Client: What surface of the target does this nanobody cover?

Consultant: The target is the bacterial addiction module toxin RelE. The nanobody covers its acidic C-terminal helix and the neighbouring strands and loops, where charged and hydrophobic side chains mingle. Every structure and binding outcome here is predicted rather than measured.

Client: The target sequence is: MLDFIYHTKFEKEIAALRRQFCNIDEAIKIFQRLCEVQFNTSSPQSIIAPAKLHRVKQSDIWTLWKIELAVPKSNLRPNQFPRLWFCVQGGRIAFLCIATHIDNYSDNGMADIALERATDIF

The starting nanobody is: QVQLVESGGGVVQPGRSLRLSCAASGFISSIKVIGWYRQAPGKQRELVASINLRLGIINYADSVKGRFTISRDNSKNTMYLQMNSLKPEDTAVYYCATPLRVGSDVKTYWGQGTQVTVSS

Structure prediction before any mutation:
Amino acid sequence: MLDFIYHTKFEKEIAALRRQFCNIDEAIKIFQRLCEVQFNTSSPQSIIAPAKLHRVKQSDIWTLWKIELAVPKSNLRPNQFPRLWFCVQGGRIAFLCIATHIDNYSDNGMADIALERATDIF
Amino acid sequence: QVQLVESGGGVVQPGRSLRLSCAASGFISSIKVIGWYRQAPGKQRELVASINLRLGIINYADSVKGRFTISRDNSKNTMYLQMNSLKPEDTAVYYCATPLRVGSDVKTYWGQGTQVTVSS
Repeated sequence: MLDFIYHTKFEKEIAALRRQFCNIDEAIKIFQRLCEVQFNTSSPQSIIAPAKLHRVKQSDIWTLWKIELAVPKSNLRPNQFPRLWFCVQGGRIAFLCIATHIDNYSDNGMADIALERATDIF
Repeated sequence: QVQLVESGGGVVQPGRSLRLSCAASGFISSIKVIGWYRQAPGKQRELVASINLRLGIINYADSVKGRFTISRDNSKNTMYLQMNSLKPEDTAVYYCATPLRVGSDVKTYWGQGTQVTVSS
């Protein structure tokens, strides 16, 4: 059973996204269930499509990932899905930041923000 | 740069206690999280416990919950790991570590390690 940790600024970002995506909480729950398999500490299995899951940075104690978070029961194309940055360390996963193309984000900018937030937790 | 120095390791019988110390020096104002890690012979290094110094958030590995306690002494820039009810599987070299931002990357600074041996 993995331990999911929400960075406080991620919590604010997800709250704002609820106004844009009524199914965003369901998307997070589905992703957490996928994580229980993908990042299982005993028997990990690669069930998340490689094209959707990107390794952003690796430290000697954790790995920073980005995923295109599929929102269920939506008319969105994959490039319209929000992007979630998260860190994995053993049996712990920290959700660090989330953004959409409407937020006018940059991948390098969000990766740097995620790295800074990871050092608040790990 | 940050320097971390562990102490307090030793040889003890099962069921006994040890207290490890991690003394931090150098550019310590940049430290946000300090963690204890251990590595047994032939095994990968694993997290034991961590503490966020600003927020007070503490995490433990499942294998040590209820037996180990992490704490700090702000006046001495020292973090402690109280290890109670020690078991043979706790035998390992224990390291303290902290991740710091270095440019666009993160670098982990490690102490030298202290040996803990639990045997009858």

Numbering runs sequentially along each chain, with no antibody scheme. What does the nanobody substitution Asn59Ser do to binding?

Consultant: It enhances predicted binding. In CDR2, asparagine rests against target Arg92, whereas serine forms a hydrogen bond to it. The short hydroxyl side chain probably meets the arginine at a better distance. This design becomes the reference, the best so far, on which new substitutions are made.

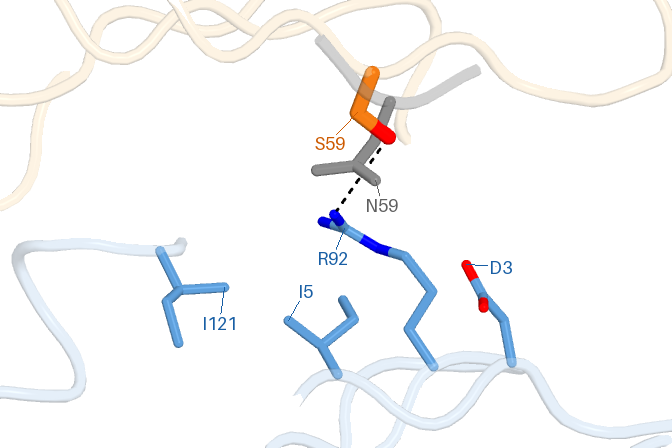
Asn59Ser near target Arg92 and Ile121, with the old side chain gray, the new one orange and target residues blue. Each close-up shows one of several predicted models, with close polar atoms joined by dashes; the text counts only contacts that most of the models share.

Client: Is Val33Ile a stronger or weaker binder than the reference?

Consultant: Neither; it is predicted to be about on par. This CDR1 valine touches target Asp120, Ile121 and Phe122. Isoleucine keeps the hydrophobic partners and loses Asp120, which binder Lys32 now leans against. Either branched side chain seems adequate, and valine stays.

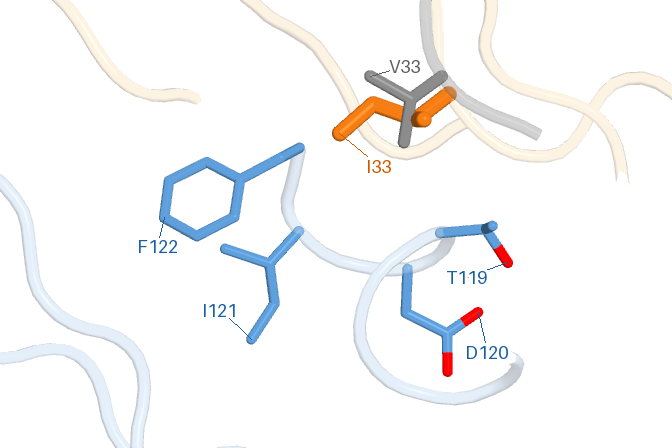
Val33Ile beside target Asp120, Ile121 and Phe122.

Client: Does Val106Tyr outperform the reference at binding?

Consultant: No, it is predicted to underperform by a wide margin. Valine in CDR3 nestles against target Trp62, Leu115 and Thr119. With tyrosine, no reliable bound arrangement emerges, so there are no new contacts to interpret. The ring is plausibly too large for this hydrophobic spot.

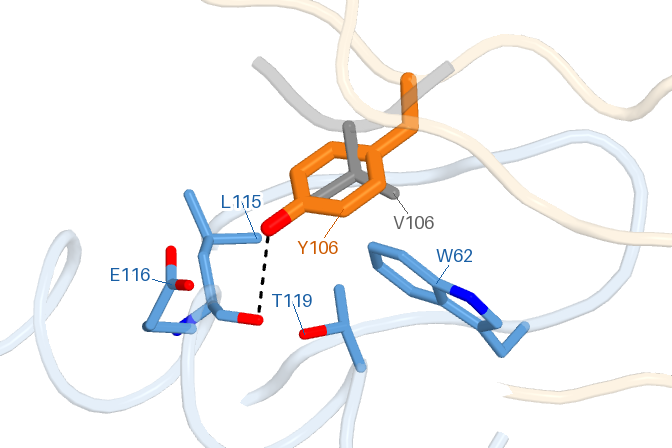
Val106Tyr with target Trp62, Leu115 and Thr119.

Client: Does Val106Leu tighten or loosen the modelled complex?

Consultant: It loosens the modelled complex. Leucine touches the same target residues as valine, but hydrogen bonds disappear between binder Lys32 and the target Glu116 backbone, and between binder Ser59 and target Arg92. The longer side chain may nudge the whole nanobody out of position.

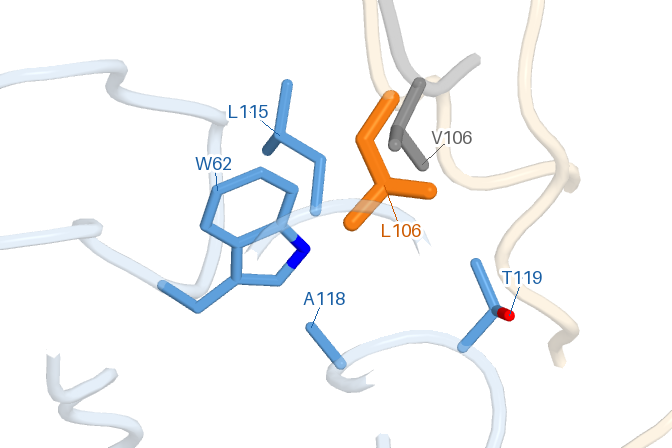
Val106Leu among target Trp62, Leu115, Ala118 and Thr119.

Client: Is the Asn52His variant a stronger binder?

Consultant: No, it is predicted to be weaker. Asparagine in CDR2 hydrogen-bonds to the backbone of target Asp120, while histidine merely lies against that residue. A backbone partner has little freedom to adjust, and the bulkier ring probably cannot reach the required geometry.

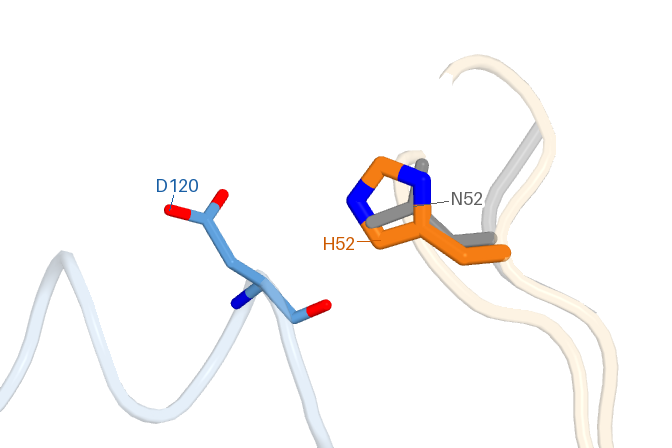
Asn52His next to target Asp120.

Client: After Arg101Ser, does the nanobody attach better?

Consultant: No, it is expected to attach far less well. This CDR3 arginine forms salt bridges with target Asp112 and Glu116, bonds to the Asp112 backbone, and lies along target Leu115, Glu116 and Thr119. The serine variant cannot be placed with confidence, presumably because it lacks both the charge and the reach.

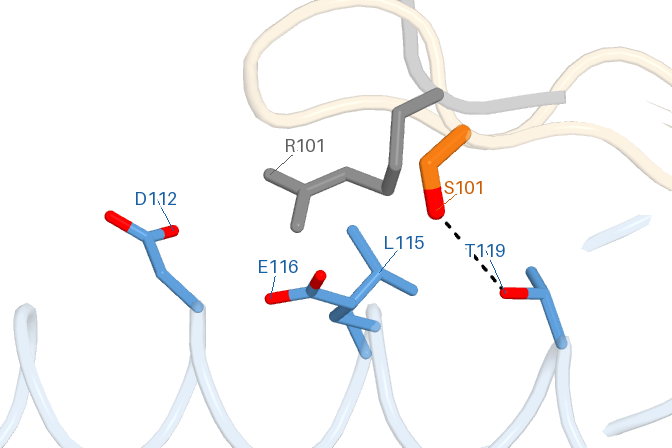
Arg101Ser with target Asp112, Leu115, Glu116 and Thr119.

Client: What is the binding consequence of Asp105Asn?

Consultant: Predicted binding is essentially unaltered. The salt bridge from this CDR3 aspartate to target Lys57 becomes a hydrogen bond. A neutral polar group of similar size apparently serves as well as the charge. The reference keeps aspartate.

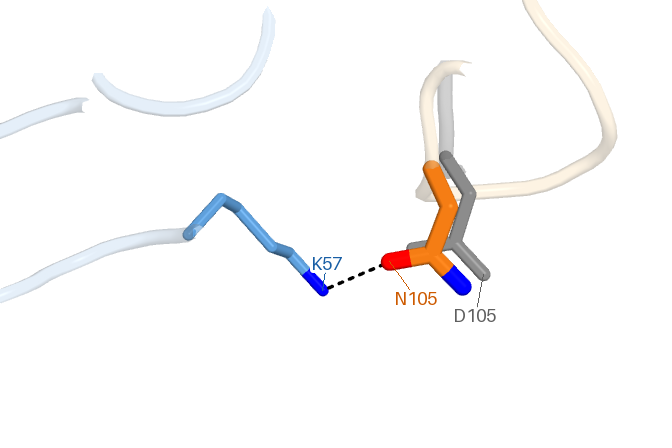
Asp105Asn beside target Lys57.

Client: Is Leu55Asp stronger or weaker than the reference?

Consultant: Neither, the two are computed to bind similarly. Neither side chain at this CDR2 position keeps a steady hold on the target. Elsewhere, the backbone of binder Tyr60 gains a hydrogen bond to target Arg92, while binder Tyr37 loses its bond to target Gln89. These changes may cancel, and leucine stays.

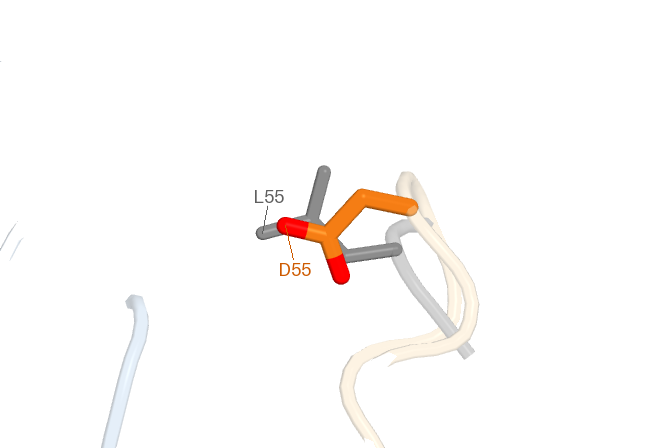
Leu55Asp, with no target residue close enough to be drawn.

Client: Does Arg101Gly outperform the reference?

Consultant: No, its predicted binding falls far short. Glycine removes the side chain that pairs with target Asp112 and Glu116 and covers the adjoining helix, and no dependable complex results. Added flexibility in CDR3 may compound the loss.

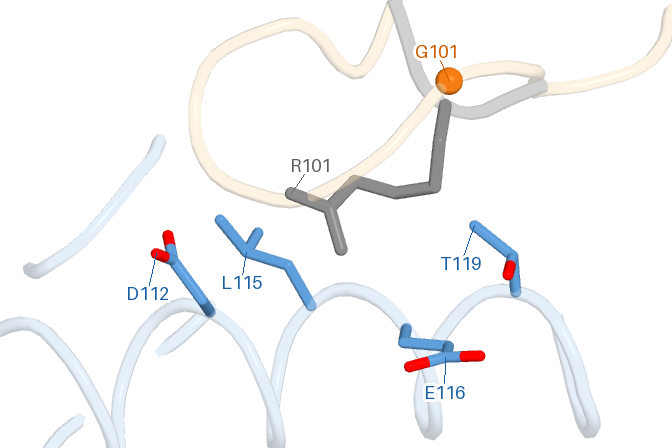
Arg101Gly near target Asp112, Leu115, Glu116 and Thr119.

Client: Does Asp105Trp tighten or loosen the complex?

Consultant: It loosens the computed complex. The salt bridge to target Lys57 goes, and tryptophan only grazes target Leu115. Binder Tyr37 also loses its hydrogen bond to target Gln89. The large ring seems to find no pocket that would repay the lost polar pairing.

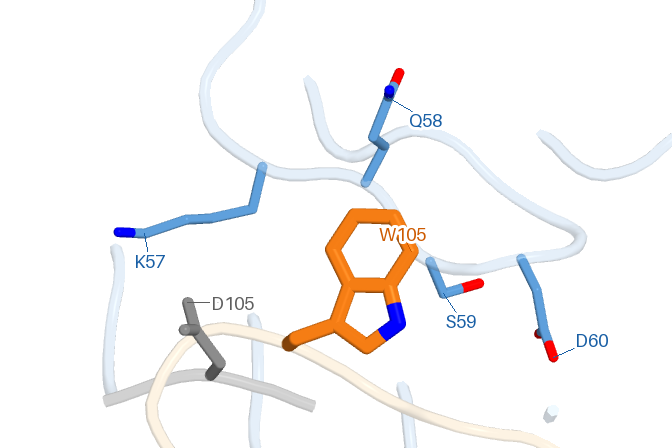
Asp105Trp alongside target Lys57, Gln58, Ser59 and Asp60.

Client: Is Arg101Asn a stronger binder?

Consultant: No, it is predicted to be much weaker, with no trustworthy placement on the target. Asparagine can form hydrogen bonds, but it is short and neutral, so it probably cannot replace arginine's salt bridges to target Asp112 and Glu116 or its cover over the helix.

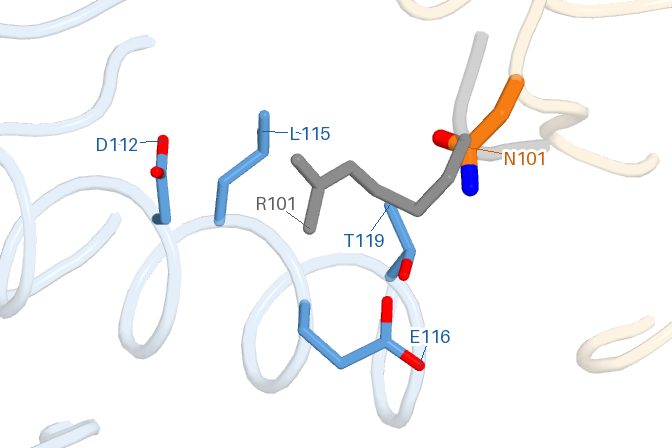
Arg101Asn with target Asp112, Leu115, Glu116 and Thr119.

Client: Does the nanobody attach better after Asn52Ser?

Consultant: Yes, it attaches better in the prediction. Serine keeps the hydrogen bond to the target Asp120 backbone. Binder Lys32 and Leu55 now settle against that aspartate, and binder Ser50 bonds to target Arg92, although Lys32 loses its bond to the target Glu116 backbone. The smaller residue may let CDR2 sit closer. The reference now carries Asn52Ser + Asn59Ser.

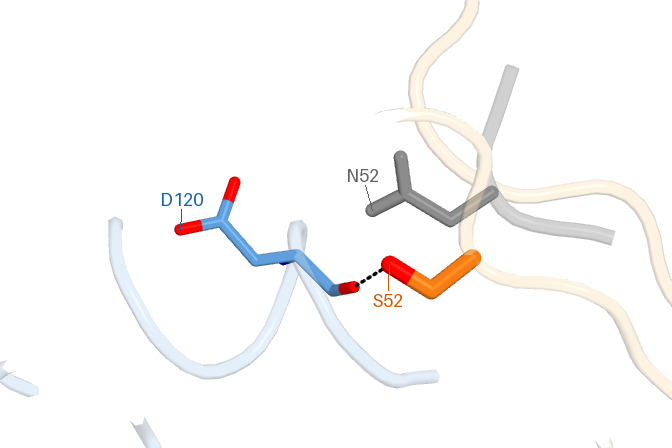
Asn52Ser next to target Asp120.

Client: How would you summarise the effect of Arg101Tyr?

Consultant: Reduced binding is predicted. Tyrosine still lies against target Leu115 and Thr119, but forms no salt bridges with target Asp112 or Glu116. Among other shifts, binder Lys32 loses its own bridge to Glu116, while binder Pro99 and Thr108 gain contact with target Ile61. The ring seems to replace part of arginine's packing while leaving the acids without its charge.

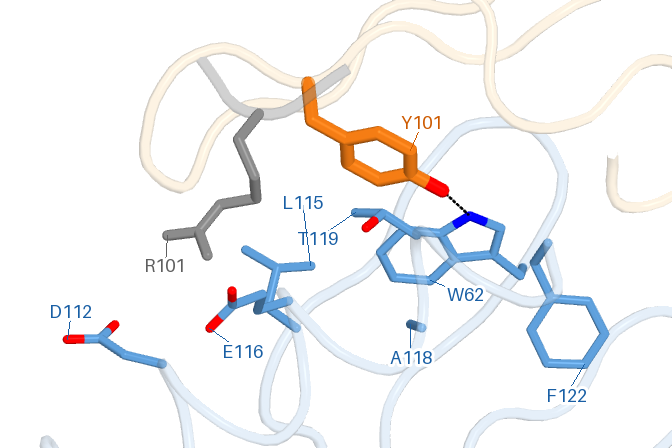
Arg101Tyr among target Asp112, Leu115, Glu116 and Thr119.

Client: Is Ser52Tyr a stronger or weaker binder than the reference?

Consultant: Far weaker, by prediction. Serine bonds to the target Asp120 backbone, whereas the tyrosine variant has no convincing bound structure. Together with the histidine trial, this suggests that there is too little room here for a ring.

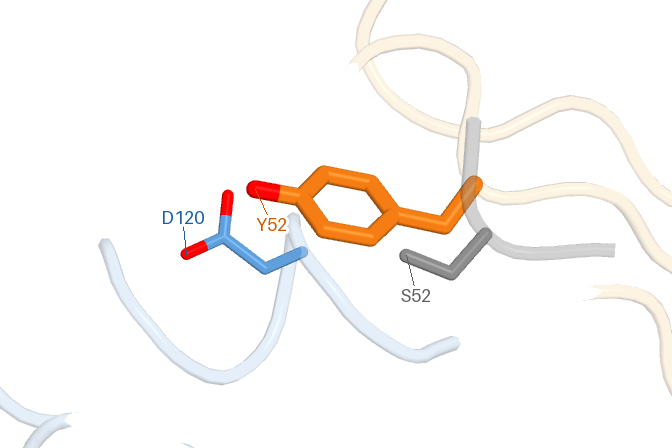
Ser52Tyr beside target Asp120.

Client: Does Pro99Leu outperform the reference at binding?

Consultant: Yes, it is predicted to outperform it. Proline in CDR3 touches target Thr119 and Phe122; leucine keeps these and reaches target Trp62 and Ala118. Binder Thr108 gains contact with target Ile61, while binder Lys32 and Val106 give up some packing. Leucine probably fills a hydrophobic hollow that proline leaves partly empty. It joins both serines in the reference.

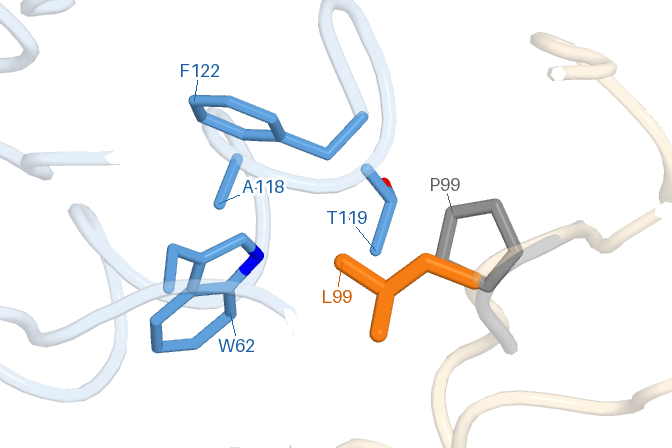
Pro99Leu among target Trp62, Ala118, Thr119 and Phe122.

Client: In the model, does Val33Gly tighten or loosen the complex?

Consultant: It greatly loosens the modelled complex. Valine sits against target Asp120, Ile121 and Phe122, while glycine scarcely brushes Phe122. Binder Leu99 also loses contact with target Ala118. Since isoleucine is tolerated, hydrophobic bulk against the target's C-terminus appears to be what matters.

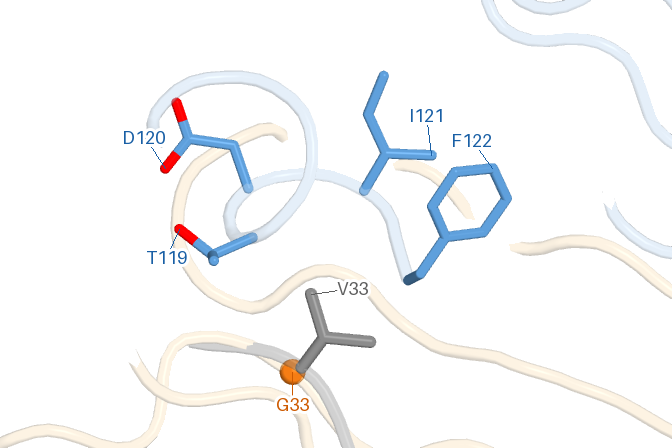
Val33Gly near target Asp120, Ile121 and Phe122.

Client: Is the Arg101His variant a stronger binder?

Consultant: No, its computed binding is far weaker. Histidine touches target Leu115 and Thr119 and hydrogen-bonds to target Glu116, but the salt bridges vanish. Binder Leu99 also trades target Ala118, Thr119 and Phe122 for Ile61. A shorter, mostly neutral side chain may fail to hold CDR3 in place on the helix.

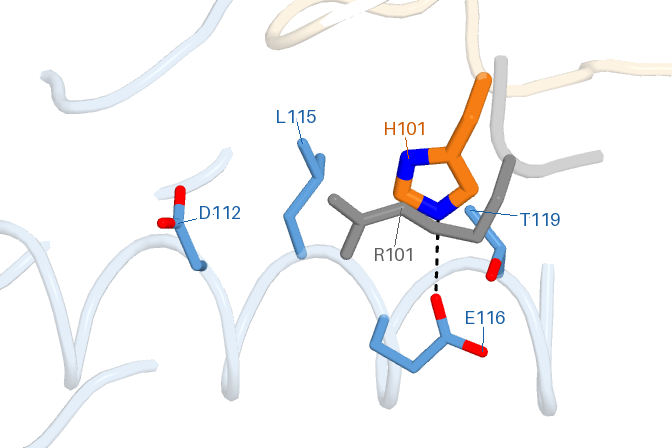
Arg101His with target Asp112, Leu115, Glu116 and Thr119.

Client: After Leu100Thr, does the nanobody attach better than before?

Consultant: No, it is predicted to attach less well. Both residues at this CDR3 position only skim target Thr119, and binder Thr108 loses contact with target Ile61. The contacts do not clearly explain the decline.

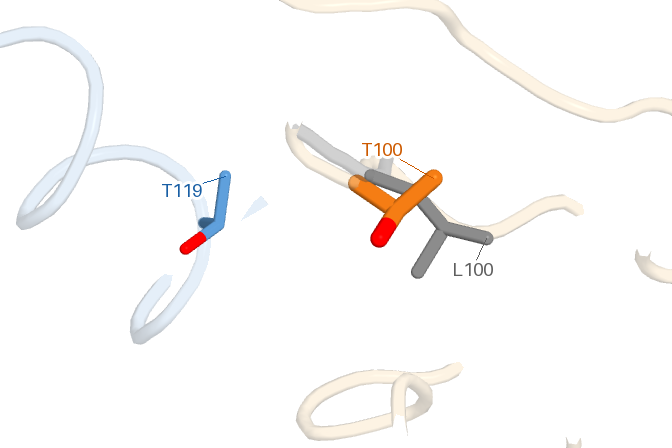
Leu100Thr near target Thr119.

Client: Which design is best overall?

Consultant: The one carrying Asn52Ser + Asn59Ser + Pro99Leu. It is predicted to bind far better than the starting nanobody, and its interface is modelled with confidence.

Its sequence is: QVQLVESGGGVVQPGRSLRLSCAASGFISSIKVIGWYRQAPGKQRELVASISLRLGIISYADSVKGRFTISRDNSKNTMYLQMNSLKPEDTAVYYCATLLRVGSDVKTYWGQGTQVTVSS

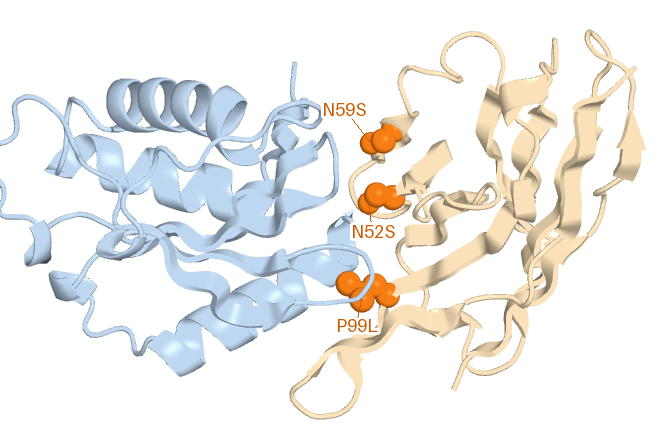
The whole final complex, with the target pale blue, the binder pale orange and the side chains changed by Asn52Ser + Asn59Ser + Pro99Leu as orange spheres.

Client: What does this target want from a binder?

Consultant: The predictions favor positive charge along the acidic helix, with closely fitted hydrophobic side chains beside it. Binder Arg101 pairs with target Asp112 and Glu116, and every replacement tried fares worse. For the patch around target Trp62, Leu115 and Phe122, the favored binder residues are leucine at 99, valine at 106, and valine or isoleucine at 33.

In CDR2 they favor small hydrogen-bonding side chains: serine at 52 for the target Asp120 backbone and at 59 for target Arg92. Binder position 105 accepts aspartate or asparagine opposite target Lys57. Binder Lys32 adds salt bridges to the helix, and framework residues Tyr37, Leu47 and Trp110, with Thr108 in CDR3, cover target Asp60, Ile61, Gln89 and Arg92, though no trial varies them.

In the binder, the predictions argue against rings at 52, larger side chains at 106, tryptophan at 105, glycine at 33, threonine at 100, and giving up the arginine at 101.